# Editing a minibinder against a KOW domain-containing protein

The target is a KOW domain-containing protein from Sar.

Target sequence: MKTHIEVSSQRRKGRRAQLGAPSNLRYKLMSAHLSKDLRKKYNVRALPVRKDDEVTVVRGTHKGTKGKVSSVYRKRWVIQIEKLTRTKANGMPYQIPIRPSQCIITKPYLNEDRKQLLARKASAKVSTKGKGEKHTTESTKKAD

Starting binder sequence: DVPRLMERVHRIVERLSRRGASERVVYRSLRRVLRRASRSERREFLRIVRAADDRDYVVIRMLRRILRELQ

Here is the predicted structure of the unmutated complex.
């Protein structure tokens, strides 16, 4: 008698499908942390960055810059912030690319989708509330 | 640089996902690419993966584990 060949395969979750759509990875990796106050307010640590989010650059050459996100280039893995430009040697202005990991979100753009996203992330996080932040030594000092 | 590393990782996931590759094959491929990156690139990429904050997504979990192991 055959034991498990086809039944076992059909009962497992499609592990191959767990990789999901490749664009989902870009979306998730283009995330920035929320400010301390916002993390407490929403019980969410980070969000995927989108246009019109207000961010503060906290790492790199442009540390201290605040502004609204003007563009999100997921293919290039960078964002552009309004008023953060540089003039090239040929006189042409260009937007300085900033990585989302170098930023914190100080004021998220809120539409219905974003509010639902925040609610979903907050709900999912409830089960991990007891797992406090034990790995904070790397983030306790300026990491310039 | 880190954006180029991220793009390479994404292309591997895209290709292997399309081919129906197992998690084991994906893990090995990602580890190979990440091992060749510089220590500073891996450190920054780990910061990015932590910000994604999605432990239920298998690719994020793989990246997090690999980057921690290679530290």
């Amino acid at each position: 008698m055959k034991t498990h060949i086809e039944v076992s395969s059909q009962r497992r979750k499609g592990r191959r499908a767990q990789l999901g759509a490749p664009s989902n990875l870009r979306y998730k990796l283009m995330s920035a942390h929320l400010s301390k106050d916002l993390r407490k307010k929403y019980n969410v640590r980070a969000l995927p960055v989108r246009k019109d989010d207000e961010v503060t650059v906290v790492r790199g050459t442009h540390k201290g810059t605040k502004g609204k996100v003007s563009s999100v280039y997921r293919k290039r893995w960078v964002i552009q912030i309004e008023k953060l430009t540089r003039t090239k040697a040929n006189g042409m202005p260009y937007q300085i690319p900033i990585r989302p990991s170098q930023c914190i979100i100080t004021k998220p753009y809120l539409n219905e989708d974003r509010k639902q996203l925040l609610a979903r992330k907050a709900s999912a996080k409830v089960s991990t509330k007891g797992k406090g932040e034990k790995h904070t030594t790397e983030s306790t000092k300026k990491a310039d | 640089d880190v954006p180029r590393l991220m793009e390479r990782v994404h292309r591997i996931v895209e290709r292997l996902s399309r081919r129906g590759a197992s998690e084991r094959v994906v893990y090995r491929s990602l580890r190979r690419v990440l091992r060749r990156a510089s220590r500073s690139e891996r450190r920054e990429f780990l910061r990015i993966v932590r910000a994604a904050d999605d432990r239920d997504y298998v690719v994020i979990r793989m990246l997090r584990r690999i980057l921690r192991e290679l530290q």

All structures and effects on binding here are a prediction model's estimates, presumably sensible but never measured.

## 1. Arg55→Glu

Arg55, in a loop of the starting binder, sits near another positive side chain, the target's Arg45. Reversing its charge is predicted to be harmless but no help, and the starting design remains the current lead. Glu55 only grazes target Thr128. The like-charge pairing is gone, so it probably costs little in the first place.

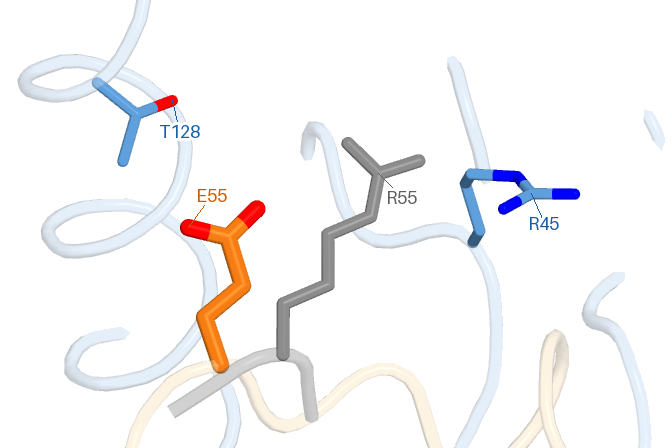
Arg55→Glu with target Arg45 and Thr128, showing the old side chain in gray, the new one in orange and target residues in blue. In every panel, a dashed line is a polar contact in that particular model; the text follows the consensus of the predictions, so the two can differ.

## 2. Arg55→His

The same loop arginine, near target Arg45, becomes a smaller and mostly neutral histidine. Predicted affinity is about the same, and the edit is not kept. His55 makes no lasting contact with the target, which suggests that this position contributes little in the starting pose.

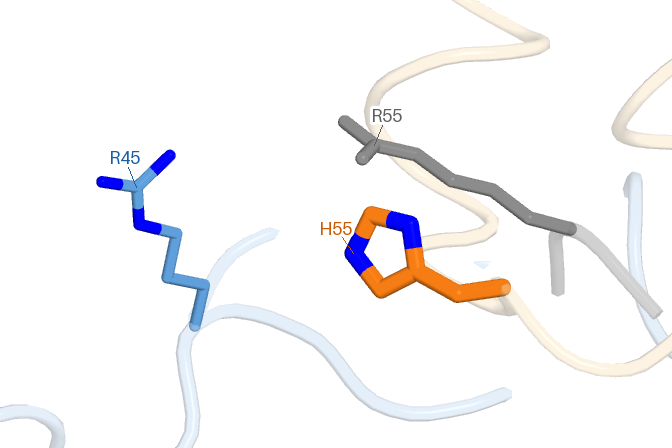
Arg55→His, shown with target Arg45.

## 3. Glu44→Phe

Glu44, on the binder's third helix, forms a salt bridge with target Arg99. Putting phenylalanine here is expected to hurt, so the glutamate stays. The ring makes only glancing contact with target Ser101. The likely cost is that a charge pair is given up with almost no hydrophobic packing in return.

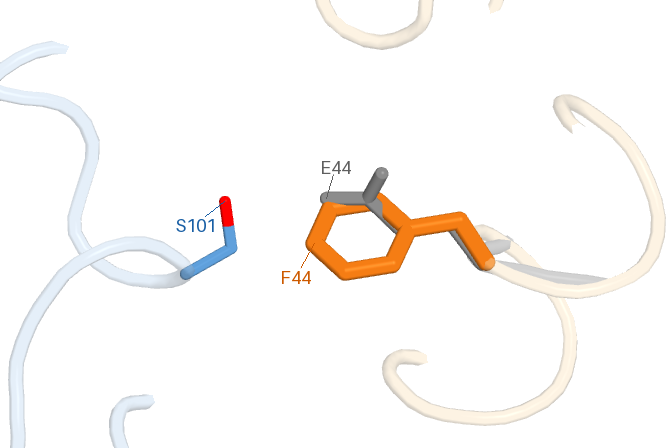
Glu44→Phe beside target Ser101, with the old binder laid onto the new pose.

## 4. Ala51→Ile

Farther along the third helix, the binder's Ala51 rests against target Ser31. With isoleucine in its place, computed binding goes up, and this design becomes the current lead.

Ile51 still meets Ser31 and also reaches the target's Ala32, His33 and Ser101. The larger, branched side chain probably fills space that a methyl group leaves open. That appears to outweigh losses nearby, where binder Ile48 parts from target Ser101 and binder Ala52 from target Lys28.

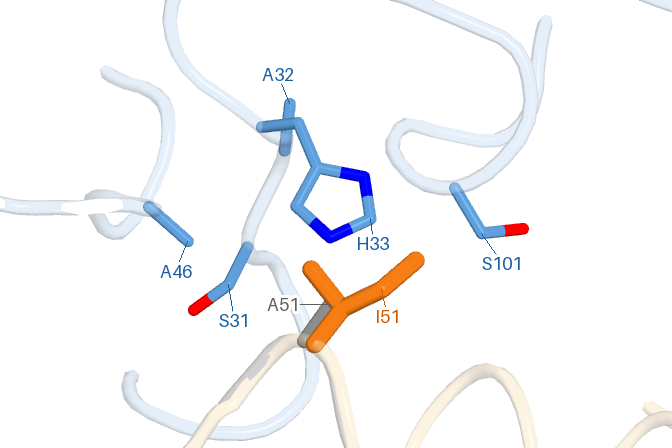
Ala51→Ile among target Ser31, Ala32, His33, Ala46 and Ser101.

## 5. Ile48→Met + Val49→Ile

These neighbors on the binder's third helix both meet target Leu29, Ile48 firmly and Val49 only lightly. The pair of edits is predicted to be harmful and is dropped.

Ile49 now presses on Leu29, while Met48 merely brushes that residue and target Ser101. Binder Val13 also loses target Leu25, and binder Ile60 loses Leu29. The edits may unsettle the fit around these leucines, though neither can be blamed separately.

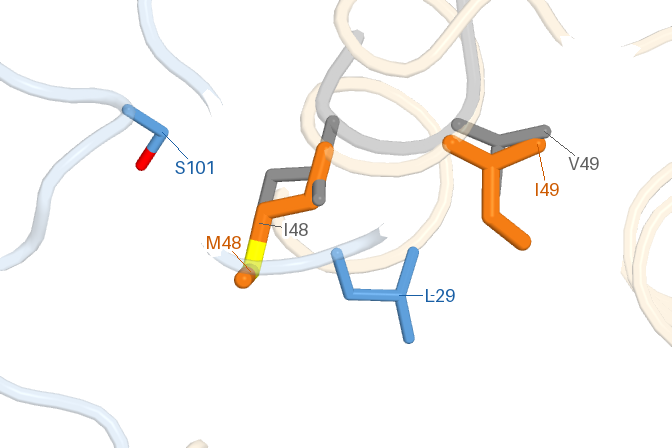
Ile48→Met + Val49→Ile with target Leu29 and Ser101.

## 6. Tyr57→Asn

In the current lead, Tyr57 extends from the loop before the fourth helix and lies against the target's Asn24, Leu25 and Lys28. Predicted affinity is higher with asparagine, and the edit is carried forward alongside Ile51.

Asn57 only skims target Asn24 and Leu25. Binder Ile60 gains contact with Leu25, but the binder's Val13, Phe45 and Val58 lose the target's Leu25, Leu29 and Leu19, respectively. Removing the bulky ring may let the fourth helix settle differently, but the contacts do not clearly explain the gain.

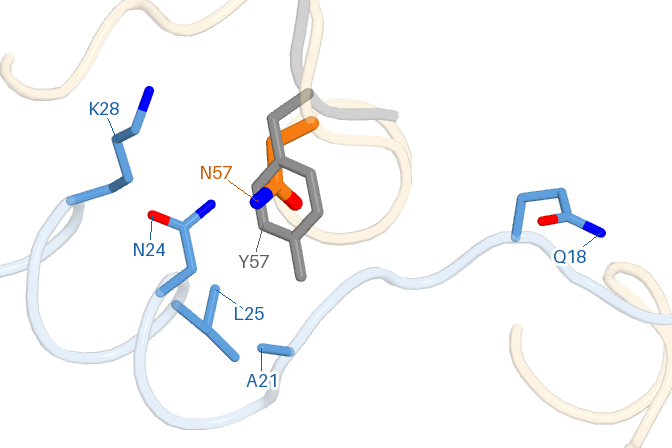
Tyr57→Asn near target Gln18, Ala21, Asn24, Leu25 and Lys28.

## 7. His10→Met + Arg55→Glu

His10, on the binder's first helix, nestles among target Pro22, Leu25, Arg26 and Trp77, hydrogen bonding to Arg26 and the backbone of Pro22. Binder Arg55 now has no stable partner on the target. Together, the edits are expected to help, and both enter the current lead.

Met10 keeps the same neighbors without the hydrogen bonds, and its flexible, nonpolar chain plausibly suits this largely hydrophobic pocket. Glu55 lies along target Lys28 and forms salt bridges with it and target Lys121. Arg55→Glu alone is neutral in design 1, which points toward Met10, but those salt bridges are absent there, so the credit is uncertain.

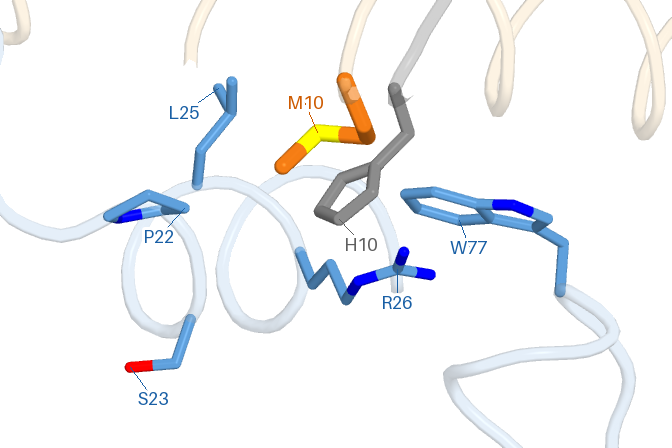
His10→Met surrounded by target Pro22, Ser23, Leu25, Arg26 and Trp77.

## 8. Ser17→Glu

Ser17, late in the binder's first helix, makes faint contact with target Arg16 and Leu19. Computed binding holds level with glutamate, and the current lead stands.

Glu17 forms a salt bridge and a backbone hydrogen bond with Arg16 and leans on Leu19, while binder Asp53 pairs with target Arg45. Such polar contacts may only just repay the cost of taking charged groups away from water.

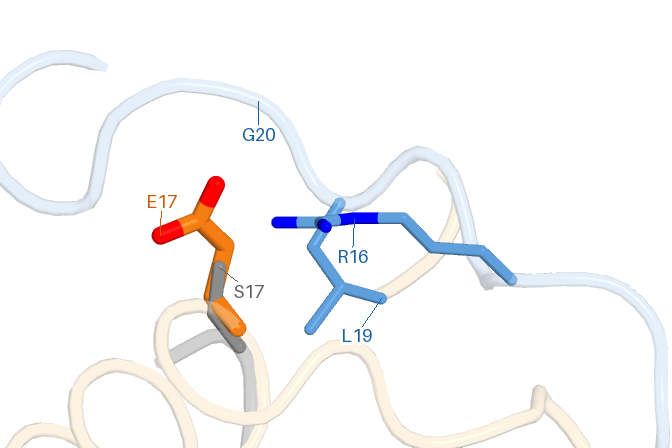
Ser17→Glu next to target Arg16, Leu19 and Gly20.

## 9. Glu7→Gln + Ala21→Thr

Glu7, on the binder's first helix, forms a salt bridge with target Arg26 and both touches and hydrogen bonds to target Trp77. In the following loop, binder Ala21 shares a backbone-to-backbone hydrogen bond with target Ala17. Predicted affinity is lower for this design, and neither edit is kept.

Thr21 preserves the backbone bond, whereas Gln7 retains only slight contact with Trp77. Losing the glutamate's interactions is the likelier cause, although the edits are not tested apart.

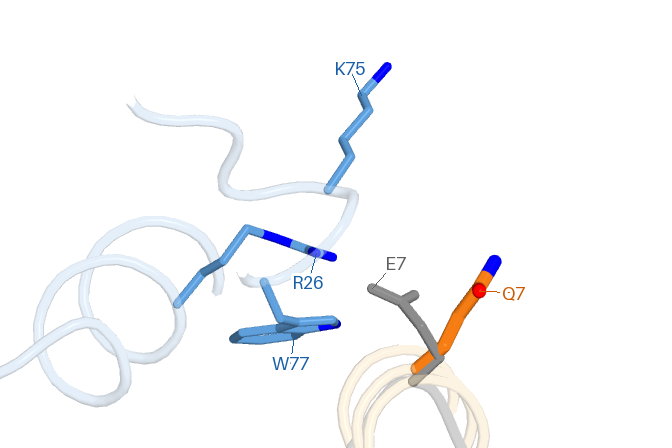
Glu7→Gln with target Arg26, Lys75 and Trp77.

## 10. Val49→Phe

Val49, on the binder's third helix, just reaches target Leu29. With phenylalanine here, computed binding goes down sharply, and the valine stays.

Phe49 and binder Ile60 both gain packing against Leu29, and binder Glu44 against target Arg99. However, binder Arg47 loses its hydrogen bond to the backbone of target Ser101, and Ile60 leaves target Lys28. These exchanges hardly account for so large a drop. One possibility is that the ring crowds the binder's own helices.

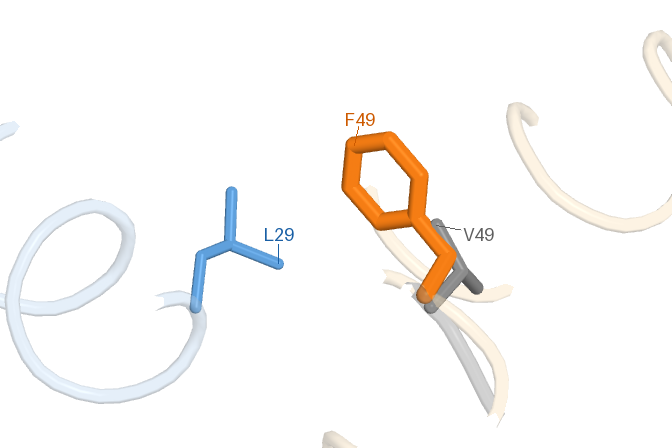
Val49→Phe beside target Leu29.

## 11. Ile48→Leu + Asp54→Glu

Binder Ile48 sits against target Leu29, while Asp54, in the loop after the third helix, has no consistent target contact. This combination is expected to hurt and is set aside.

Leu48 meets target Ser101 instead of Leu29, Glu54 remains unengaged, and binder Asp56 gains a salt bridge with target Lys28. As in design 5, replacing Ile48 loosens that position's hold on Leu29. Isoleucine's shape may matter here, though both designs carry a second edit.

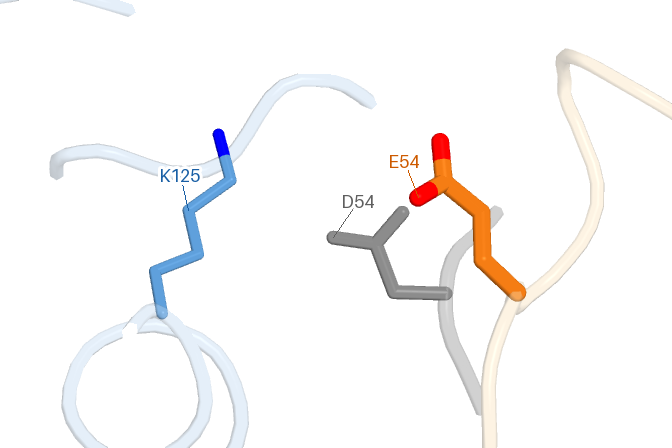
Asp54→Glu, shown with target Lys125.

## 12. Met6→Gln

Met6, on the binder's first helix, touches target Leu29 and Trp77. Glutamine is predicted to be harmless, but it offers no gain and is not adopted. Gln6 keeps Trp77 and gives up Leu29. A polar chain of similar length seems adequate here, perhaps because other binder residues still cover Leu29.

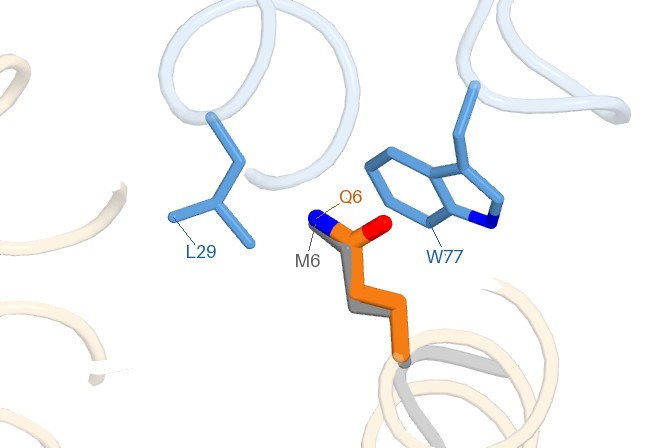
Met6→Gln with target Leu29 and Trp77.

## 13. Ile51→Ser

Ile51, on the binder's third helix, spans the target's Ser31, Ala32, His33 and Ser101. Shrinking it to serine is predicted to be harmful, so the current lead keeps isoleucine.

Of that patch, Ser51 holds only Ser101, and binder Arg47 loses its hydrogen bond to that residue's backbone. Binder Ile48 gains contact with Ser101, and binder Arg50 gains backbone hydrogen bonds with target His33 and Arg45, apparently without making up the difference. Together with design 4, this suggests that position 51 needs nonpolar bulk.

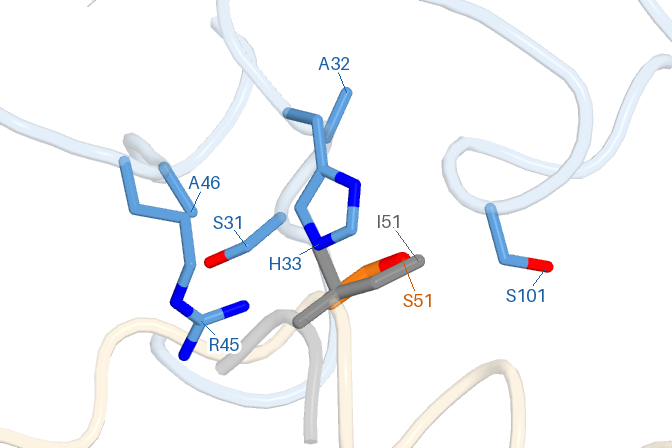
Ile51→Ser among target Ser31, Ala32, His33, Arg45, Ala46 and Ser101.

## 14. Gly20→Tyr + Ser22→Glu

In the loop after the binder's first helix, Gly20 brushes target Arg16 and Ser22 rests on target Gly14. Predicted affinity is essentially unchanged by the two edits, and they are left out.

Tyr20 lies against Arg16 and makes a backbone hydrogen bond with it, while Glu22 adds a hydrogen bond to the backbone of Gly14. Binder Ser17 also settles onto target Leu19. These target residues lie in a loop, whose flexibility may limit the value of extra contacts.

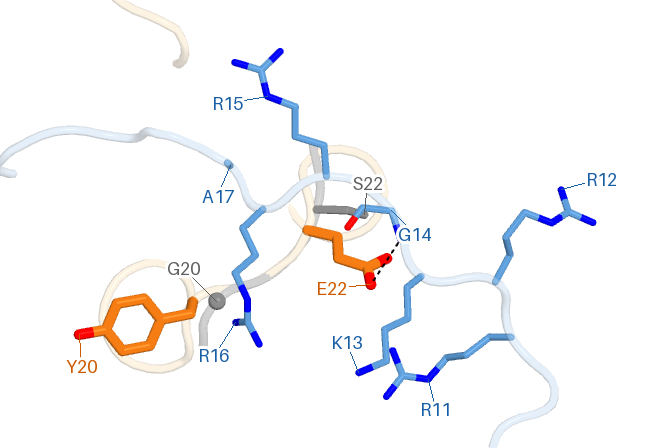
Gly20→Tyr + Ser22→Glu along the target stretch from Arg11 to Ala17.

## 15. Arg19→Glu + Val59→Pro

Binder Arg19 ends the first helix without a lasting target contact, and Val59, early in the fourth helix, touches target Leu19 and Leu25. The edits are expected neither to help nor to hurt, leaving the current lead in place.

Glu19 is likewise free of the target, Pro59 keeps both leucines, and binder Val58 picks up target Gln18. Proline is probably tolerated because the first turn of a helix does not need its missing backbone hydrogen.

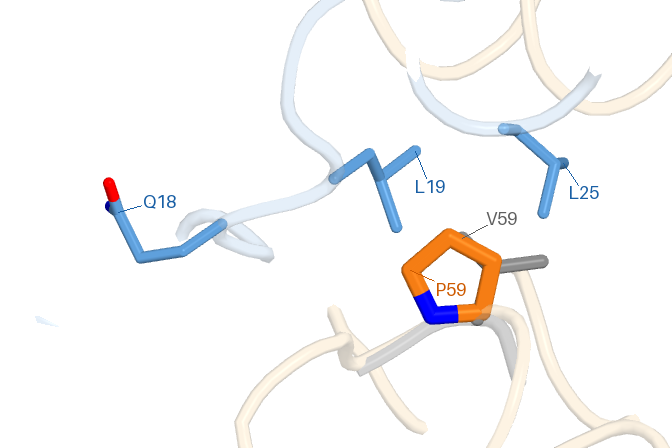
Val59→Pro near target Gln18, Leu19 and Leu25.

## 16. Glu14→Gln + Ser22→Gly

Glu14, on the binder's first helix, lies against target Pro22, and the binder's loop residue Ser22 against target Gly14. Computed binding scarcely moves, and neither edit is retained.

Gln14 still meets Pro22, so that contact probably does not depend on charge. Gly22 only grazes target Arg15, Arg16 and Ala17. As in design 14, the side chain at binder position 22 seems to matter little.

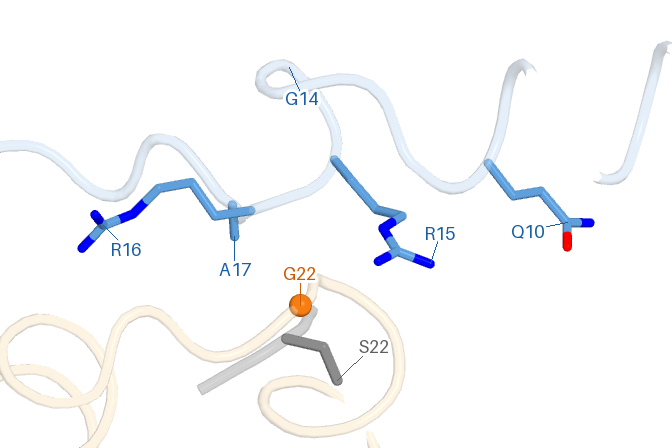
Ser22→Gly with target Gln10, Gly14, Arg15, Arg16 and Ala17.

## 17. Val13→Met + Asp53→Met

Val13, on the binder's first helix, contacts target Leu25, while the binder's loop residue Asp53 just reaches target Lys121. The two methionines are predicted to be harmless, with no advantage over the current lead, which stays.

Met13 switches to target Leu19, and Met53 finds no steady partner. Binder Ser17 gains target Pro22 and binder Asp54 gains target Arg45 and Ala46, while binder Glu23 loses target Ala17. The gains and losses may simply cancel.

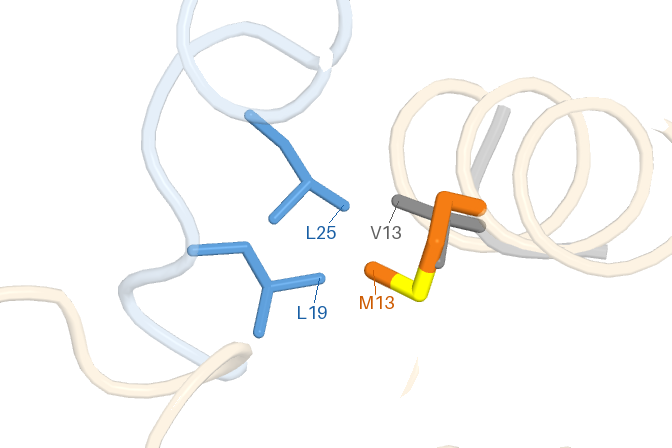
Val13→Met with target Leu19 and Leu25.

## 18. Glu55→Tyr

The binder's loop residue Glu55 lies along target Lys28 and forms salt bridges with it and target Lys121. With tyrosine, predicted affinity stays about level, and the glutamate is kept.

Tyr55 loses the salt bridges and rests against target Lys28 and Pro48. Either ring packing replaces their contribution or they add little. The latter fits designs 1 and 2 and would favor Met10 as the source of the gain in design 7.

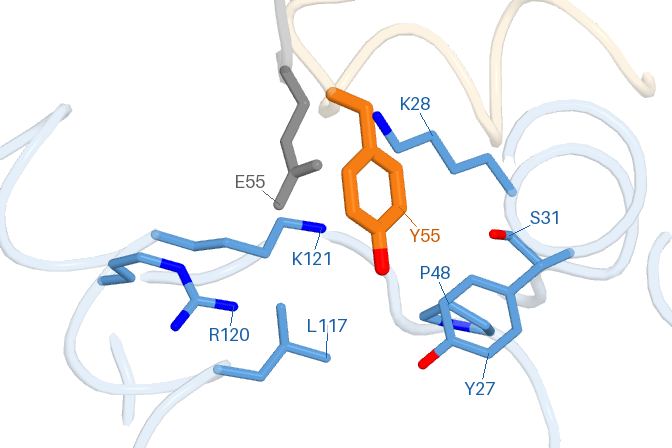
Glu55→Tyr among target Tyr27, Lys28, Ser31, Pro48, Leu117, Arg120 and Lys121.

## The final design and what the target favors

The best design overall is design 7, which carries His10→Met + Ala51→Ile + Arg55→Glu + Tyr57→Asn. Its predicted affinity is far higher than that of the starting binder, and its interface is modelled with confidence.

Final binder sequence: DVPRLMERVMRIVERLSRRGASERVVYRSLRRVLRRASRSERREFLRIVRIADDEDNVVIRMLRRILRELQ

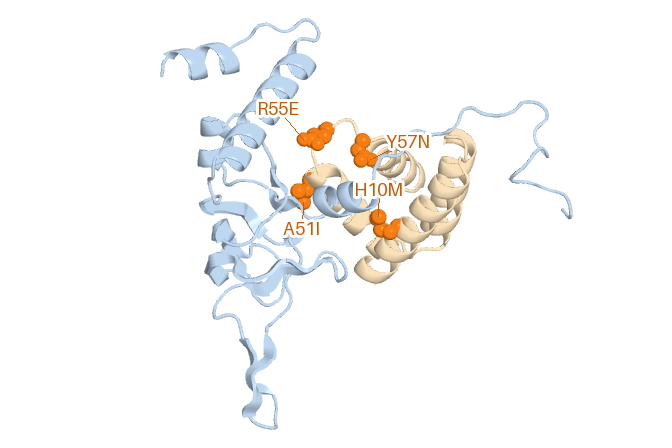
The final complex, with the target in pale blue, the binder in pale orange and the side chains that differ from the start as orange spheres.

The predictions favor well-fitted nonpolar side chains at the center of the interface. The clearest case is binder position 51, where isoleucine covers target Ser31, Ala32, His33 and Ser101 and outperforms both alanine and serine. Methionine at binder position 10 probably suits the pocket formed by target Pro22, Leu25, Arg26 and Trp77. The binder's Ile48 appears best left on target Leu29, with Val13, Val59 and Ile60 covering target Leu25. At binder position 57, the smaller asparagine is preferred to tyrosine, even though it touches less.

Around this center, the predictions favor glutamates facing target arginines. Binder Glu44 pairs with Arg99 at the start and Arg59 in the final model, and binder Glu7, on less direct evidence, seems worth keeping opposite Arg26. Binder positions 22 and 55 accept varied side chains, and extra polar contacts with the target loop around Gly14 and Arg16 bring no computed gain. The edits to avoid are phenylalanine at binder position 49 above all, a small residue at 51, phenylalanine at 44 and, probably, those that weaken the contacts of Ile48 or remove the charge of Glu7.